The binder, a nanobody, covers a patch of an ASCH domain-containing protein from Enterobacterales. Two loops form most of this surface, joined by a stretch of strand and one side of a helix, and nonpolar side chains lie among charged ones.

Target: MKEILISIKPKYISQILKGNKTIELRKKVGRFFMPNAEIYLYSSSPVKALVAKARIKDVEKVTLKDLNERKADILKAACISEDDFDVYYNGCDSSYLIYLEGVVLFERPLSLAELRHYGFTPPQSFCYLDNELHSFLVAEGLI

Starting nanobody: QVQLQESGGGLVQPGGSLRLSCAASGTDFSITFMGWYRQAPGKERELVASILPDGIAKYAESVEGRFTISRDNVKNTLYLQMNSLKPEDTAMYYCRDESTLSWGQGTQVTVSS

Predicted complex (target, then binder):
């Protein structure tokens, strides 16, 4: 099972850490997005830091029709505005709902400047954690 | 570039309180994440507390309940309120801009009777 690192905008990271956002929305996921997978939360620009880990509770593939029928509930659980939702899904016919649980804030954030020493490049959407970065996180006592 | 200036250290009796300040310049403080670290003689520098731009904070177990990290994004200042101080808290205290990996010069805290 691969460990996942996912890029999320700072405002949504804040909502995850506060416990308000329990669903992450994606047009695409990887092969290892499955229940019980470890997922590491990278707060994207301008923050640029790895801040927390969580666990995938479930991954649900839904049609655009299902998204629109459940829109109010999804907007609330994902902490996304209707305008941002409409822009994101314009022209899409399906989506993935990634249910998050077990959110743990790291004792300290790890900045991009620090992560680059271990060969890290911020993904546009997600990547899988490589052995070097994993070893660094273990050495820092963060996992 | 980034400049961090700590102040507020000093000599205090056990059970006393101090408030450290760290004035930041040369950075967009409203989007930075910050930390307080300390280094006692003969020991490695250790994290005391960290704080995200929105104020969410995390503490080392040894100081939780006694220390409070806070930030004022208008004044570009990081704070550490230290209560119920113990001799074990004696150390040089440093603020750090975790976004740029920049350190301040440090301020000495000595807890002694």
């Amino acid at each position: 099972m691969k460990e996942i690192l996912i890029s999320i905008k700072p405002k949504y990271i804040s909502q995850i850490l506060k416990g308000n956002k329990t669903i992450e929305l994606r047009k695409k996921v990887g092969r290892f997005f499955m229940p019980n997978a470890e997922i590491y939360l990278y707060s994207s620009s301008p923050v640029k830091a790895l801040v927390a880990k969580a666990r995938i509770k479930d991954v649900e593939k839904v049609t655009l029709k299902d998204l629109n029928e459940r829109k109010a509930d999804i907007l609330k659980a994902a902490c996304i505005s209707e305008d941002d939702f409409d822009v994101y899904y314009n022209g899409c016919d399906s989506s993935y709902l990634i249910y998050l649980e077990g959110v743990v804030l790291f004792e300290r954030p790890l900045s991009l400047a620090e992560l680059r020493h271990y060969g890290f490049t911020p993904p546009q959407s997600f990547c899988y954690l490589d052995n070097e970065l994993h070893s660094f996180l273990v050495a820092e006592g963060l996992i | 570039q980034v400049q961090l200036q700590e102040s507020g250290g000093g000599l205090v009796q056990p059970g006393g309180s101090l408030r450290l300040s760290c004035a930041a310049s040369g950075t967009d403080f409203s989007i930075t994440f910050m930390g307080w670290y300390r280094q006692a003689p003969g020991k490695e520098r250790e994290l005391v507390a960290s704080i995200l731009p929105d104020g969410i904070a995390k503490y080392a177990e040894s100081v939780e309940g006694r220390f409070t990290i806070s930030r004022d994004n208008v004044k570009n200042t990081l704070y550490l309120q230290m209560n119920s101080l113990k001799p074990e808290d004696t150390a040089m205290y440093y603020c750090r801009d975790e976004s740029t990996l920049s350190w301040g010069q440090g301020t000495q805290v000595t807890v002694s009777s």

The target loops hold P46 and V47 on one hand, and L105 to P109 plus S111 on the other. The strand supplies K48, A49 and V51, and the helix S14, L17 and K18. Numbering is sequential along each chain and follows no antibody scheme. All structures and binding outcomes here are computational estimates, and none has been measured.

## Round 1: R96W

Problem: The binder's R96, in CDR3, sits near the like charge of target R108. What does R96W do?

Solution: Predicted binding is much weaker than at the start, and the variant cannot be placed reliably. The contacts do not explain why removing an apparent repulsion costs so much.

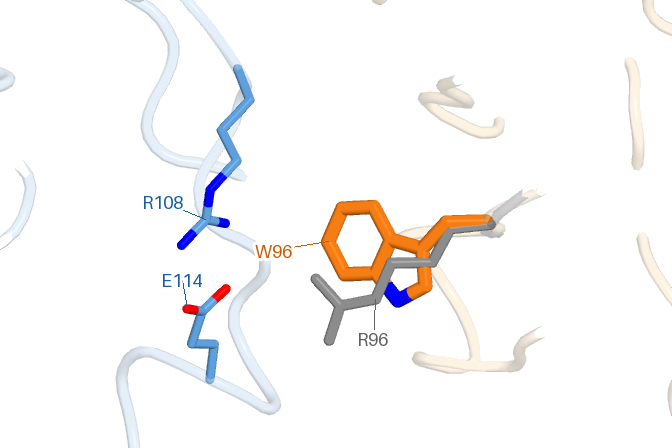
R96W is overlaid on the earlier pose, with the old side chain gray, the new one orange and target R108 and E114 blue. The close-ups each come from a single predicted structure, whose polar contacts are dashed; the text counts only contacts that most of the models share.

## Round 2: I31L/F33W

Problem: In CDR1, I31 rests on target P46, and F33 on V47, A49, P109 and S111. How does I31L/F33W fare?

Solution: It comes out behind the start in the prediction, with an uncertain pose. Tryptophan may be too bulky here, though either replacement could be responsible.

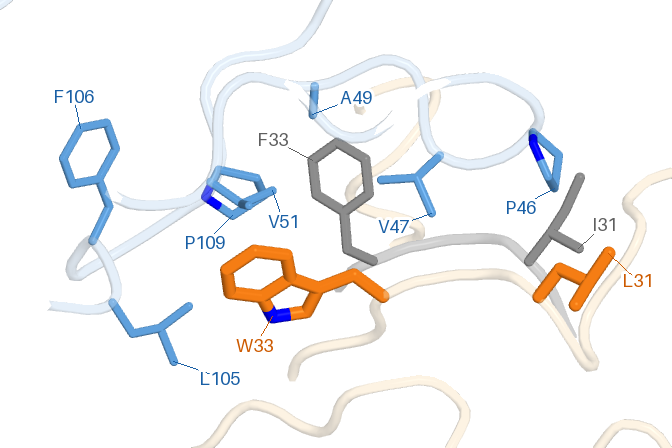
I31L/F33W is shown with target residues including P46, V47, A49 and P109.

## Round 3: L52T/S99D/L101F

Problem: L52 in CDR2 grazes target L17, V51, L105 and P109. In CDR3, S99 skims S111 and A113, while L101 lies against A113 and E114. What follows from L52T/S99D/L101F?

Solution: Predicted affinity is far lower than at the start. No dependable pose emerges, and the three effects cannot be separated.

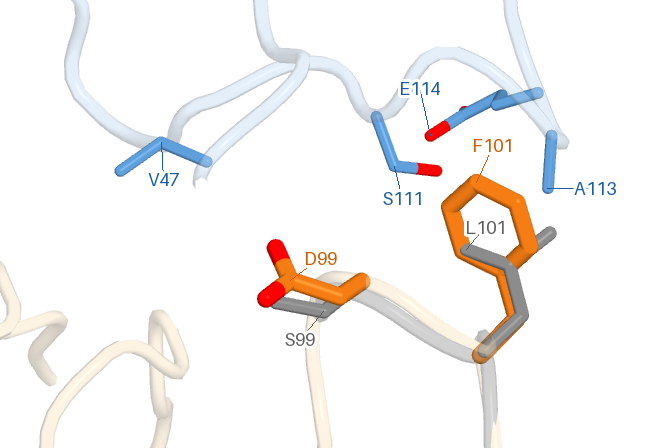
S99D/L101F is overlaid on the earlier pose beside target V47, S111, A113 and E114.

## Round 4: I56R/L101Y

Problem: I56 in CDR2 meets L17 and K18 of the target helix, and L101 meets A113 and E114. How does I56R/L101Y compare with the start?

Solution: Predicted binding is reduced, and the placement is unclear. Arginine might be repelled by target K18, but the tyrosine could also matter.

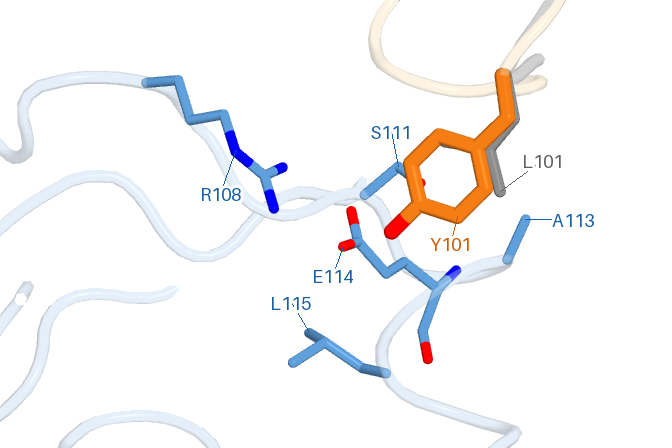
L101Y is overlaid on the earlier pose near target residues including A113 and E114.

## Round 5: I31T/S99K

Problem: The binder's I31 touches target P46, while S99 only brushes S111 and A113. What happens with I31T/S99K?

Solution: Predicted binding is much stronger, making this the best design so far. T31 keeps the P46 contact, and K99 hydrogen-bonds to the P46 backbone. Lysine's reach may help secure this loop, although neither replacement is tested alone. Both carry forward.

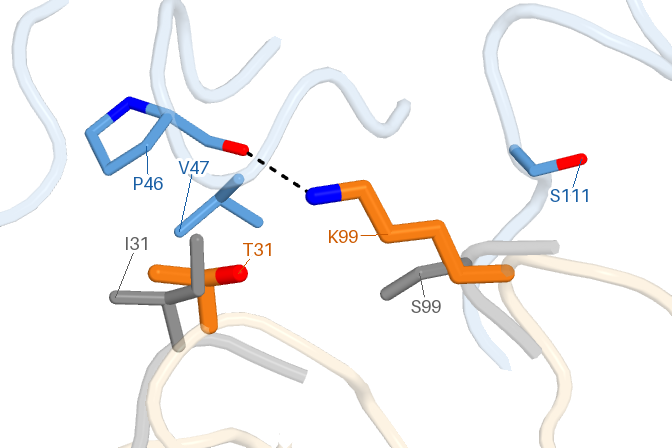
I31T/S99K appears beside target P46, V47 and S111.

## Round 6: K58N

Problem: K58 in CDR2 lies along target L105 and E107 and hydrogen-bonds to the L105 backbone. What is the effect of K58N?

Solution: The variant falls far behind the best design so far in the prediction. N58 still touches L105 and bonds to the F106 backbone, but loses E107. A long, positive side chain probably suits that acidic neighbour better.

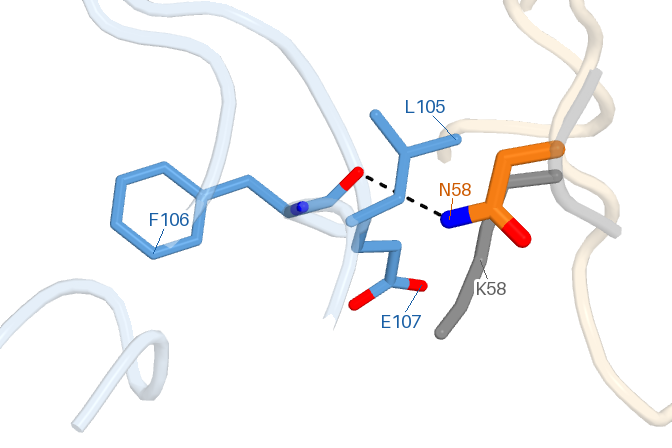
K58N is shown against target L105, F106 and E107.

## Round 7: D54P

Problem: D54 in CDR2 forms a hydrogen bond with target S14. Where does D54P leave the design?

Solution: Predicted affinity is much lower, and no reliable pose is found. Proline's side chain cannot make that bond and its ring constrains the backbone, either of which could account for the loss.

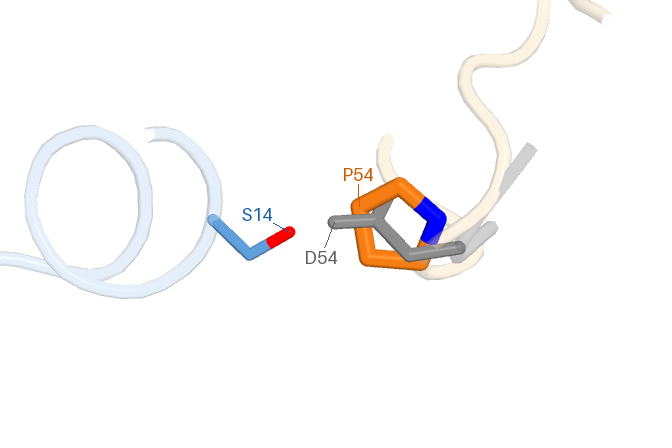
D54P is shown next to target S14.

## Round 8: L101D

Problem: The binder's L101 now rests against target E114. What does L101D bring?

Solution: Predicted binding is improved, and L101D joins the best design so far. D101 has no lasting contact with the target, so the contacts leave the gain unexplained. Aspartate may simply suit a position open to water.

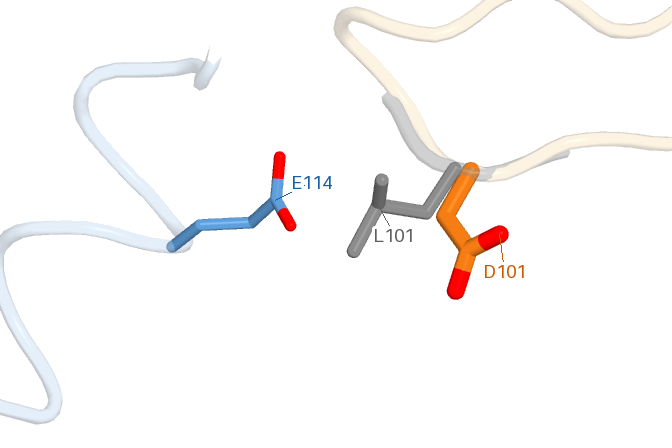
L101D appears with target E114.

## Round 9: D54H/K99V

Problem: The binder's D54 hydrogen-bonds to target S14, and K99 to the P46 backbone. How does D54H/K99V fare?

Solution: Predicted binding is far weaker, with no trustworthy pose. Histidine may fit poorly beside S14, and valine has no side-chain donor for P46, but their shares of the loss are unknown.

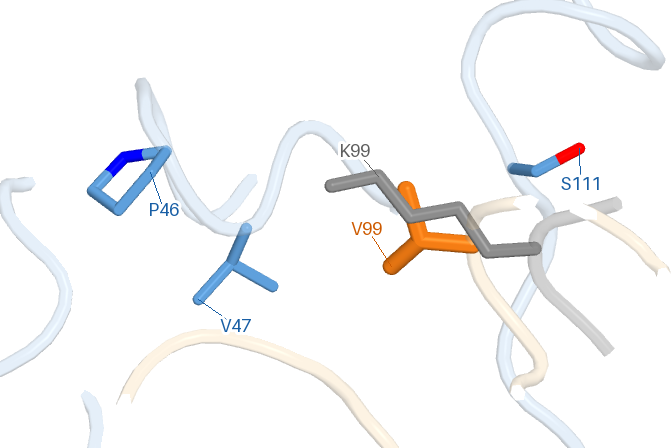
K99V is shown near target P46, V47 and S111.

## Round 10: D54E/D101G

Problem: The binder's D54 bonds to target S14, while D101 has no regular partner. What comes of D54E/D101G?

Solution: Predicted binding is greatly reduced. E54 only grazes S14, and G101 also lacks a stable contact. Glutamate keeps the charge but may be too long for the hydrogen bond, while glycine could loosen CDR3.

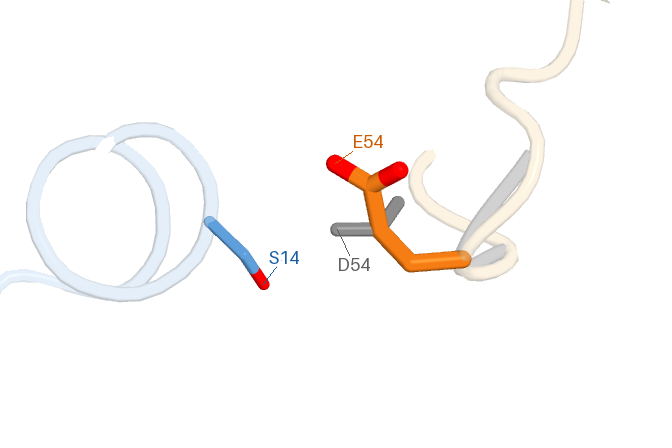
D54E appears beside target S14.

## Round 11: F33M/R96W/K99V

Problem: The binder's F33 covers target V47, A49, P109 and S111, R96 lies near R108, and K99 bonds to the P46 backbone. What does F33M/R96W/K99V do?

Solution: It comes out far behind in the prediction, and its placement is uncertain. R96W is costly alone in round 1 and plausibly contributes, so little can be concluded about the other two.

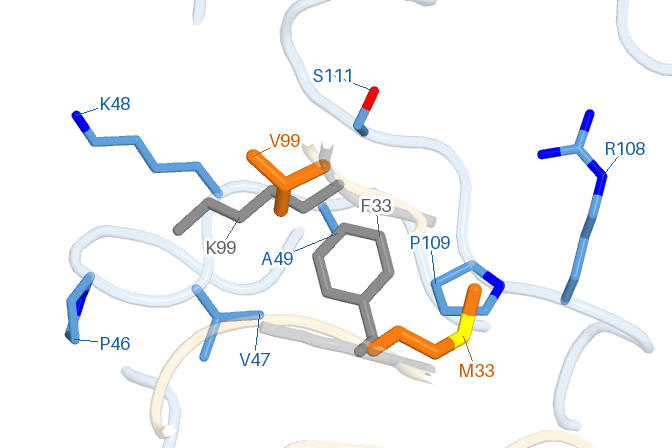
F33M/K99V is overlaid on the earlier pose among target residues including P46, V47, P109 and S111.

## Round 12: S50W

Problem: S50 in CDR2 hydrogen-bonds to the backbone of target E107 and touches R108. How does the design respond to S50W?

Solution: Predicted affinity is higher, and S50W is kept. W50 lies against V51, L105, R108 and P109 and bonds to the backbones of F106 and E107. Elsewhere, the binder's framework L47 shifts from target E107 to R108, E98 gains contact with P109 as L52 loses it, and K58 gives up its bond to L105. The broad indole ring probably buries enough nonpolar surface to outweigh those losses.

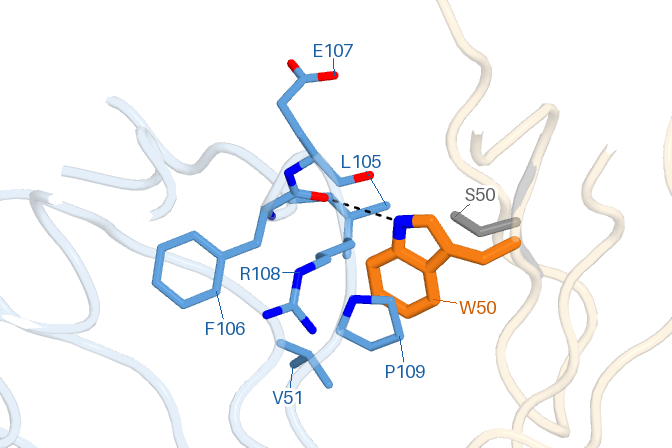
S50W is shown with target V51 and L105 to P109.

## Round 13: K58S

Problem: The binder's K58 now lies against target L105 and E107, forming a salt bridge with the latter. What follows from K58S?

Solution: Predicted binding is much weaker. Like asparagine in round 6, serine touches L105 and bonds to the F106 backbone but loses E107. The repeated pattern suggests that this backbone bond cannot make up for lysine's contact with the glutamate.

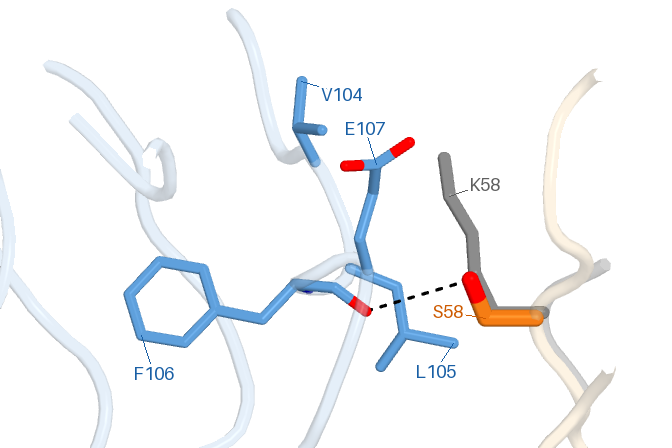
K58S appears alongside target V104, L105, F106 and E107.

## Round 14: F33I/K99I/T100S

Problem: The binder's F33 contacts target V47, A49, P109 and S111, K99 bonds to the P46 backbone, and T100 in CDR3 has no consistent partner. How does F33I/K99I/T100S compare?

Solution: It comes out ahead in the prediction and becomes the best design so far. I33 retains V47 and P109, I99 trades the P46 bond for contact with S111, and S100 stays free. The binder's L52 also settles against target V51. Better nonpolar fit may explain the gain, though no single replacement can be credited. Lysine's bond to P46 appears dispensable in this setting.

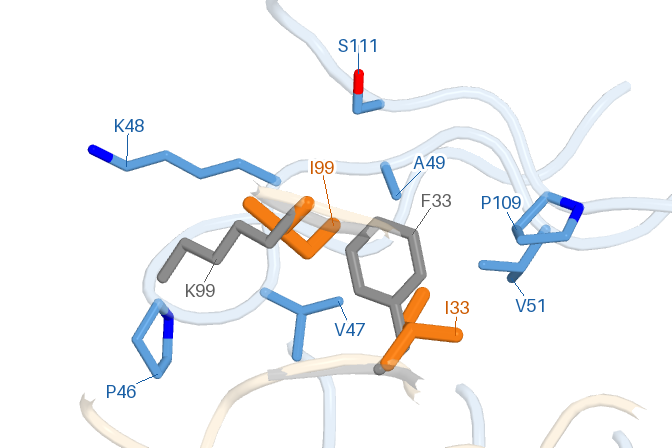
F33I/K99I is shown with target residues including P46, V47, V51, P109 and S111.

## Round 15: T31S

Problem: T31 in CDR1 rests on target P46. What does T31S do?

Solution: Predicted binding is essentially unchanged, so T31 stays. S31 also touches P46, suggesting that threonine's extra methyl group adds little.

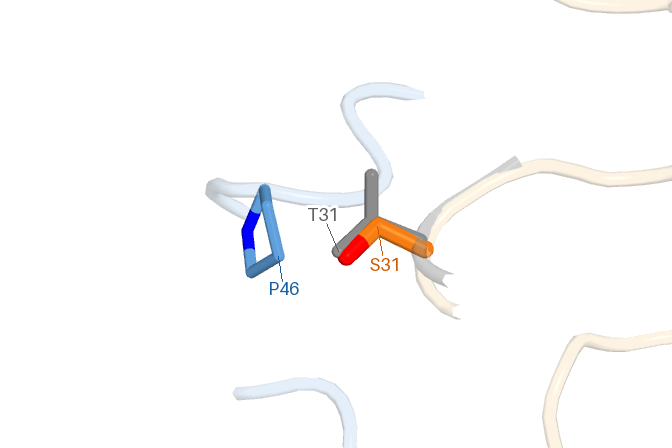
T31S appears next to target P46.

## What the target wants

The best design overall comes from round 14 and carries I31T/F33I/S50W/S99I/T100S/L101D. Its predicted binding is far stronger than that of the start, and its interface is modelled with confidence.

Final nanobody: QVQLQESGGGLVQPGGSLRLSCAASGTDFSTTIMGWYRQAPGKERELVAWILPDGIAKYAESVEGRFTISRDNVKNTLYLQMNSLKPEDTAMYYCRDEISDSWGQGTQVTVSS

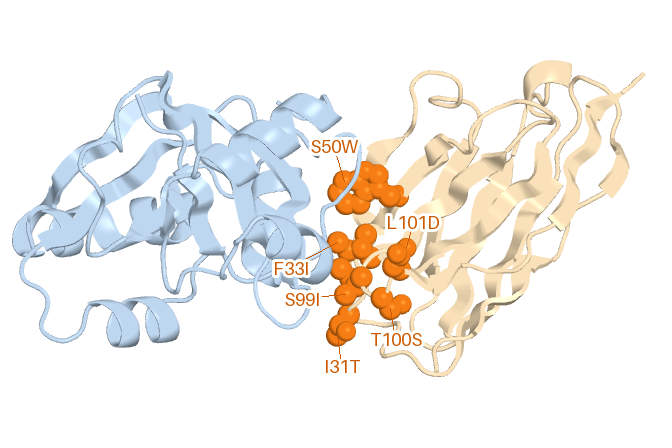
The whole final complex has the target in pale blue and the binder in pale orange, with side chains that differ from the start as orange spheres.

The predictions favor an interface carried largely by CDR2. A large aromatic at binder position 50 covers target V51, L105, R108 and P109 while bonding to the loop backbone. Lysine at 58 pairs with target E107, aspartate at 54 bonds to S14, and a nonpolar residue at 56 lies along the helix.

Around this core, they favor a small residue such as threonine or serine at binder position 31, against target P46, and aspartate over leucine at 101. Isoleucine at 33, on target V47 and P109, and at 99, on S111, is supported only as part of a combined change.

The predictions argue against short polar residues at 58, proline at 54 and tryptophan at 96. Histidine or glutamate at 54, tryptophan at 33, arginine at 56 and aromatics at 101 also warrant caution, although each appears only alongside other replacements.